Scientist: The target is the acyl carrier protein from Mycobacteriaceae: MKEAMTTSSPLSPHTTDTSALVRAMIANHTRLPLDQITPDRALDNLGLDSLGALELLLMCEAEFGIVALDDTEIEVHTVADAISFIEAKIR

The starting design is an 81-residue minibinder: PSEEEIEEIMDRIVEKLAKHFEKIAGKIPNPEETIERHSKSFAENFADWLKRKGVKNAKEEAAEKARELIEAMTEIVKKLQ

Structure prediction before any mutation:
Amino acid sequence: MKEAMTTSSPLSPHTTDTSALVRAMIANHTRLPLDQITPDRALDNLGLDSLGALELLLMCEAEFGIVALDDTEIEVHTVADAISFIEAKIR
Amino acid sequence: PSEEEIEEIMDRIVEKLAKHFEKIAGKIPNPEETIERHSKSFAENFADWLKRKGVKNAKEEAAEKARELIEAMTEIVKKLQ
């Protein structure tokens, strides 16, 4: 069974997965192990209030070379929300 | 990115953080603690980011932007009193 075709380690250059990069940024900002940064985790449970979550998202944008010139609405509650927010910006 | 582009990104991040803080400041139980905690975190995270971008004075630049953020957020708290 080829379910293991995603066998790369977190932040592996083998994958250009936005989720892996955003999760790494969250882990770095929260000082938590990467394996605690799962998609269903609420950012406030990881120690980020709304201001911290905004800081994280803005720095994720900067890491991807995105210039957030217009607006940034903070409607991001979970790790999955953060990933989706960045994915929408890089399309 | 050029150092000029990096500075513009930092300025916009500070601006957006201050704008968001203005929206929530009235709901923050201990705004002085919040300002101190977030400016400290901001300085650390920004210094790391600047180092990854090859900025020579990363720590000093990050500390300067953190002071700008503190100033903006402190002004907001004063206006609410």
């Amino acid at each position: 069974m080829k379910e293991a075709m995603t066998t790369s380690s977190p932040l592996s250059p083998h994958t250009t997965d936005t989720s892996a990069l955003v999760r790494a940024m969250i882990a770095n900002h929260t000082r938590l192990p990467l394996d605690q940064i799962t998609p269903d985790r609420a950012l406030d449970n990881l120690g980020l209030d709304s201001l911290g979550a905004l800081e994280l998202l803005l720095m994720c944008e900067a890491e991807f070379g995105i210039v957030a010139l217009d607006d940034t609405e903070i409607e991001v509650h979970t790790v999955a929300d953060a990933i989706s927010f960045i994915e929408a910006k890089i399309r | 990115p050029s150092e000029e582009e990096i500075e513009e990104i930092m300025d916009r991040i500070v601006e957006k953080l201050a704008k968001h803080f203005e929206k929530i400041a009235g709901k923050i139980p201990n705004p002085e603690e919040t300002i101190e905690r977030h400016s400290k975190s901001f300085a650390e995270n920004f210094a790391d980011w600047l180092k990854r971008k090859g900025v020579k004075n990363a720590k000093e630049e990050a500390a300067e932007k953190a002071r700008e953020l503190i100033e903006a957020m402190t002004e907001i708290v004063k206006k609410l009193q």

How does it sit?

Colleague: Two binder helices do the work. On the first, I13, K16, L17 and H20 cover a target patch built around L51, L54 and L58. On the second, F46 and W49 meet target M59, N45 hydrogen-bonds to target H29 and E55, and R37, E44 and R52 form salt bridges with target D49, R31 and E63, respectively. These structures are models, and all effects on binding are computed from them rather than measured.

Scientist: The first round makes I13M, L17Q and F46Y. Is that bad news for binding?

Colleague: Yes, the prediction is worse. Binder L17 lies against target L51, L54, E55 and L58, whereas glutamine keeps only E55. M13 and Y46 each gain a neighbour, but putting a polar amide among leucines plausibly costs more. The starting design remains the working design.

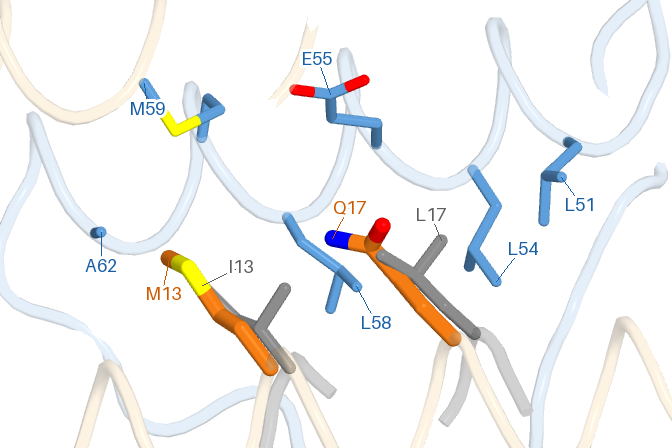
L17Q and I13M near target L51, L54, E55, L58 and M59, with old side chains gray, new ones orange and target residues blue. Dashes in these pictures mark polar contacts in a single prediction; a bond that most other predictions lack is treated as absent in the text.

Scientist: Describe the change in predicted affinity from I13L and L17V.

Colleague: It falls. Binder L13 adds target M59 to its contact with L58, but V17 only grazes the target leucines. Valine is hydrophobic, yet probably too short to fill this space. Neither change is kept.

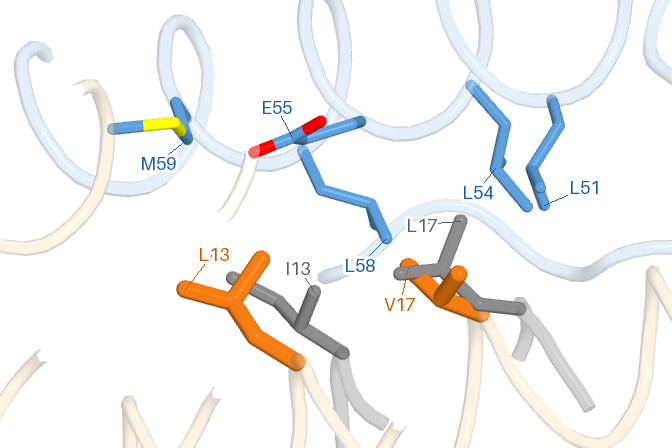
L17V and I13L beside target L51, L54, E55, L58 and M59.

Scientist: Does the binder bind better with F21Y and F42M?

Colleague: No, about the same in the prediction. Either ring at binder position 21 just brushes target L51, and M42 rests against target E55 as phenylalanine does. With these contacts much alike, the working design stands.

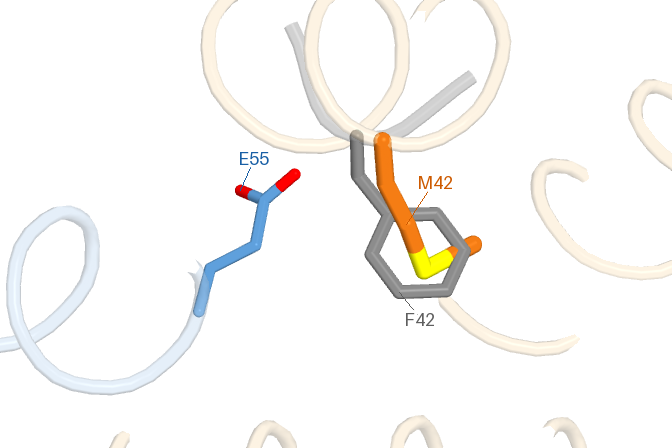
F42M next to target E55.

Scientist: Are L17F, E44T and R52K bad news?

Colleague: Neither good nor bad, as modelled. Binder F17 covers the same target residues as leucine, and K52 preserves the salt bridge to target E63. T44 gives up the bridge to target R31, while new hydrogen bonds from binder H38 and S41 to target E55 may compensate. The changes are set aside.

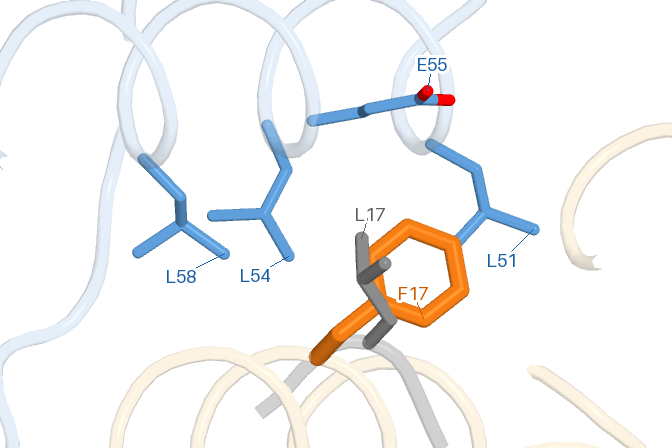
L17F among target L51, L54, E55 and L58.

Scientist: What happens to predicted affinity with K16R, E44R and F46S?

Colleague: It rises. Binder R16 retains lysine's contacts with target L58 and the D70 backbone, and its guanidinium adds a salt bridge to target D71. R44 trades its salt bridge for a hydrogen bond to the target H29 backbone, despite lying near the like-charged R31. Small S46 nearly lets go of target M59, which binder F42 picks up. No change can take sole credit, and all three enter the working design.

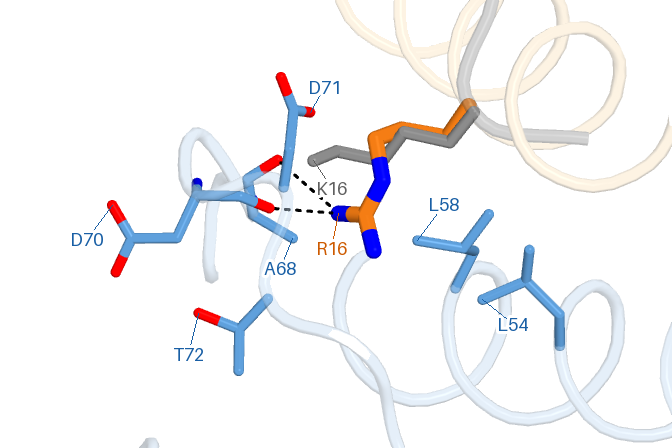
K16R near target L54, L58, D70, D71 and T72.

Scientist: Is binding better with R16K and K19E?

Colleague: No, it is expected to be about the same. Binder K16 lies on target L58 and L69 without arginine's bonds to D70 and D71, and E19 drops a faint contact with target D71. Those polar contacts seem dispensable here, though a new hydrogen bond from binder D48 to target N28 could mask their loss. R16 and K19 stay.

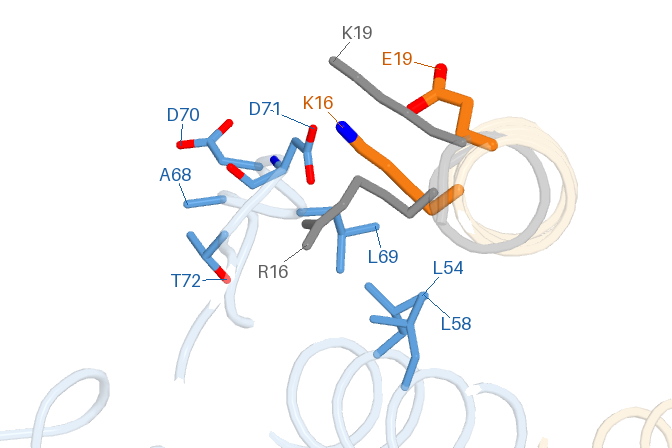
R16K and K19E beside target L58, L69, D70 and D71.

Scientist: Do I13M, L17F and I70K spell bad news?

Colleague: Yes, predicted binding weakens. Binder M13 reaches beyond target L58 to M59 and A62, F17 keeps leucine's partners, and binder position 70 stays clear of the target. However, binder H20 loses its hold on target S50 and L51. The bulkier pair may disturb how the first helix sits. None is adopted.

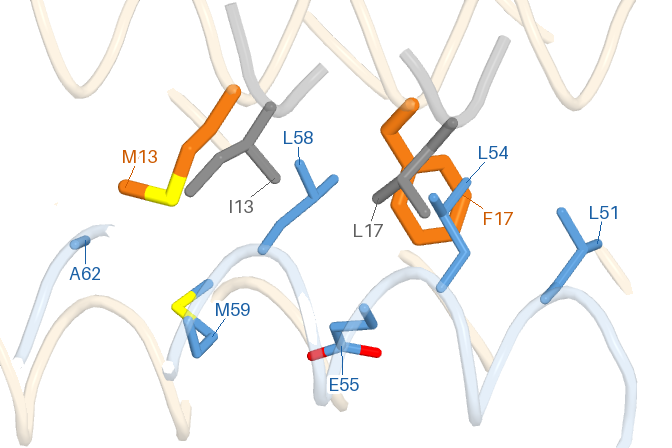
L17F and I13M against target L51, L54, L58, M59 and A62.

Scientist: Describe the predicted effect of N45Y and W49N.

Colleague: Affinity falls sharply. Binder Y45 still hydrogen-bonds to target H29, but only leans on E55, where asparagine makes a bond. N49 still reaches target M59, A62 and E63, though a small amide offers far less surface than tryptophan. Neighbouring binder R44 also loses target H29 and R31. Crowding at 45, poorer burial at 49, or both could be responsible, so N45 and W49 remain.

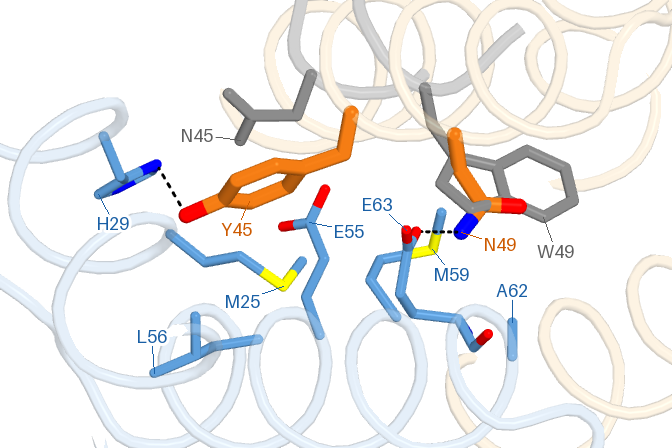
N45Y and W49N near target H29, E55, M59, A62 and E63.

Scientist: Does it bind better with R37M and F42Y?

Colleague: No, the models put it about level. Binder M37 cannot form arginine's salt bridge to target D49, and Y42 stays on target E55 but leaves M59. A new hydrogen bond from binder S41 to target E55 may offset these losses. The working design is unchanged.

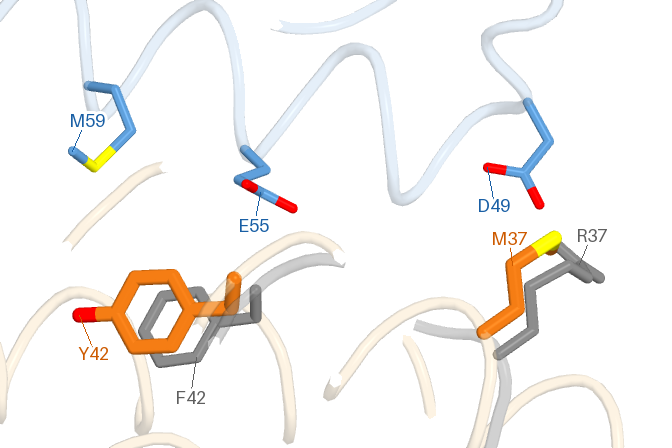
F42Y and R37M with target D49, E55 and M59.

Scientist: Is the combination of L17Q and R44P bad news?

Colleague: Yes, a large predicted loss. Binder Q17 leaves target L51 and again puts a polar group against L54 and L58. P44 loses the bond to the target H29 backbone and scarcely reaches R31. Proline also lacks the backbone NH that a helix needs, so it may distort the second helix. Both are discarded.

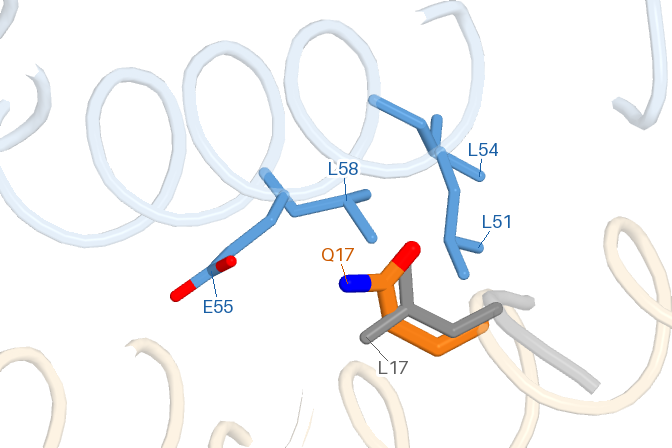
L17Q facing target L51, L54, E55 and L58.

Scientist: How does predicted affinity respond to I13L and L17F?

Colleague: It drops steeply. Binder L13 still meets target L58, but F17 no longer does. Binder H20 also slips off target L51, and F42 off M59. These shifts hardly explain so large a fall. Since F17 appears in an earlier neutral round with I13 intact, I suspect that replacing both spoils the fit. I13 and L17 stay.

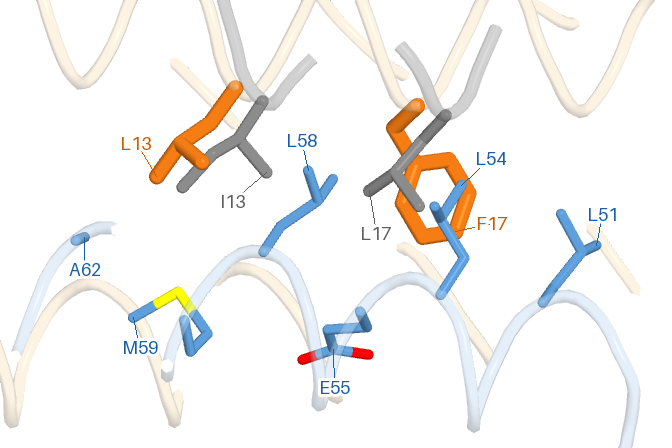
L17F and I13L near target L51, L54, E55 and L58.

Scientist: Do R16I and N45S improve binding?

Colleague: No, predicted binding is much the same. Binder I16 exchanges arginine's polar bonds for hydrophobic contact with target L54 and L69, while keeping L58. S45 preserves the hydrogen bonds to target H29 and E55, suggesting that a small polar residue suffices there. Neither is carried forward.

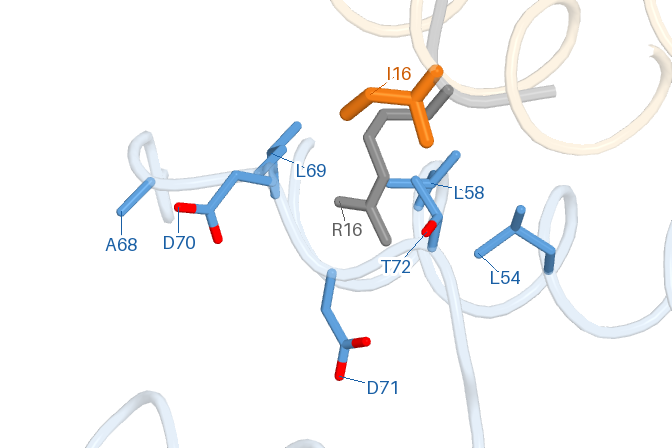
R16I beside target L54, L58, L69, D70 and D71.

Scientist: Are R12Y and K53Q bad news?

Colleague: No, good news in the prediction. Binder R12 by now only skims target L69, whereas tyrosine lies along V67, L69 and D70 and hydrogen-bonds to the D70 backbone. A ring with a polar tip suits a loop offering both hydrophobic side chains and exposed backbone. Q53 surrenders a salt bridge to target E63, so Y12 is the likelier source of the gain. Binder R16 also acquires a bond to the target T72 backbone. Both changes join the working design.

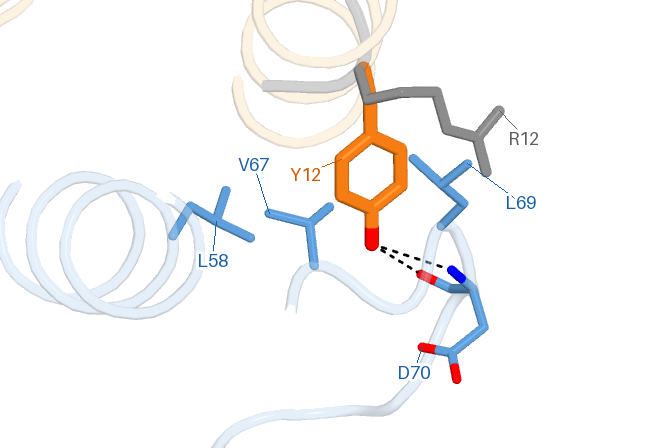
R12Y alongside target V67, L69 and D70.

Scientist: Describe what R16Y, F42N and D48Q do to predicted affinity.

Colleague: It falls a long way. Binder Y16 lies on target L54, L58 and L69 but loses the bonds to the D70 and T72 backbone, and binder Y12 loses D70 too. The new ring may unsettle that loop contact. N42 hydrogen-bonds to target E55 but abandons M59, while Q48 keeps aspartate's bond to target N28. The set is dropped.

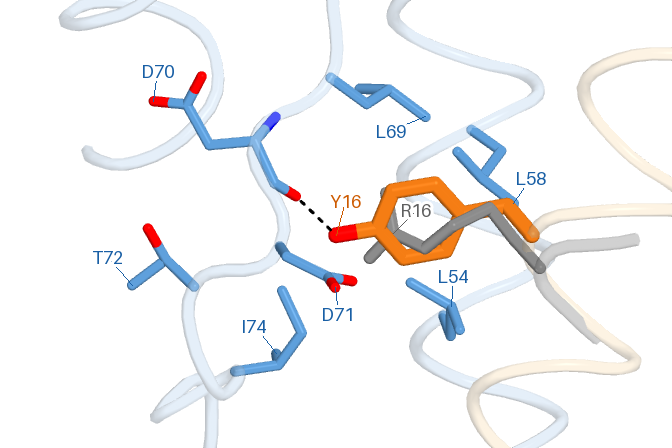
R16Y near target L54, L58, L69, D70 and T72.

Scientist: Does the binder do better with R16H, H38F and S41H?

Colleague: No, far worse by prediction, and its placement is too uncertain to describe new contacts. In the working design, binder R16 bonds to the target loop, H38 bonds to target D49 and meets L51, and S41 sits at the edge of target E55. Phenylalanine cannot make that hydrogen bond, and histidine might be too short at 16 or too bulky at 41, but this is conjecture. None is kept.

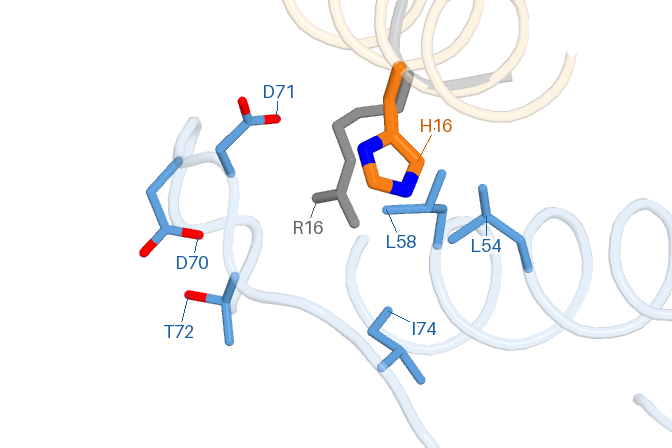
R16H, laid onto the earlier design's pose, near target L58, D70, D71 and T72.

Scientist: Is it bad news to make H38Q and F42Y?

Colleague: No, predicted binding improves. Binder Q38 stays on target L51 and switches its hydrogen bond from D49 to E55. Y42 gives up packing on target E55 and M59, but its backbone bonds to E55, as does binder S41. This cluster of donors around a carboxylate may explain the gain. F42Y is also in the neutral round with R37M, so Q38 may matter, although the backgrounds differ. Both are kept.

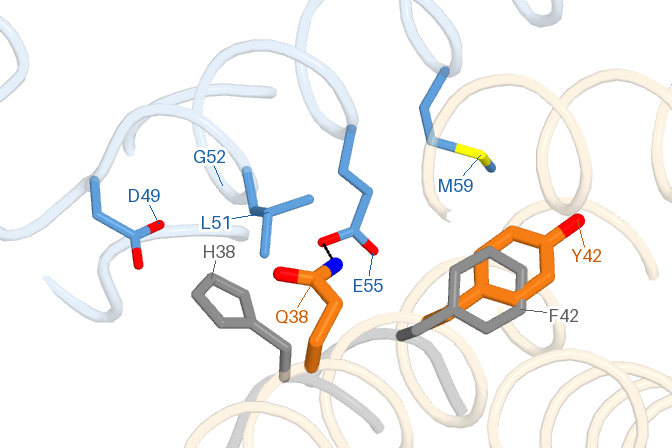
H38Q and F42Y around target D49, L51, E55 and M59.

Scientist: Which design comes out best overall?

Colleague: That one, with R12Y, K16R, H38Q, F42Y, E44R, F46S and K53Q. It has a confidently modelled interface and is predicted to bind far better than the starting design.

Its sequence is: PSEEEIEEIMDYIVERLAKHFEKIAGKIPNPEETIERQSKSYARNSADWLKRQGVKNAKEEAAEKARELIEAMTEIVKKLQ

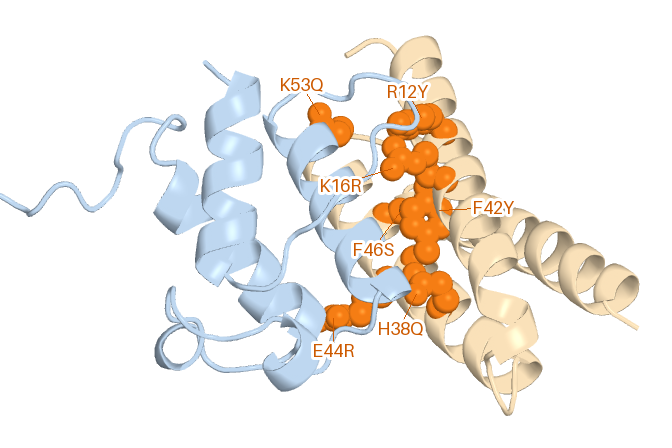
The whole final complex, with the target pale blue, the binder pale orange and side chains that differ from the start as orange spheres.

Scientist: What does this target want from a binder?

Colleague: On the first helix, the predictions favor I13 and L17 against the target's leucine patch, with H20 at target S50 and L51. For the target loop from V67 to T72, they favor tyrosine at binder position 12 and arginine at 16, though lysine and isoleucine at 16 appear tolerable in the designs tried.

On the second helix, they favor hydrogen-bond donors around target E55, from Q38, S41, the Y42 backbone and a small polar residue at 45. Binder W49 covers target M59 and A62, with R52 pairing with target E63. Individual salt bridges at the rim seem more expendable than this core.

They argue against a polar or short residue at binder position 17, replacing 13 and 17 together, rings at 16, proline at 44, and enlarging 45 while shrinking 49. Each of those comes from a round with several changes, so the warnings apply most firmly to the combinations.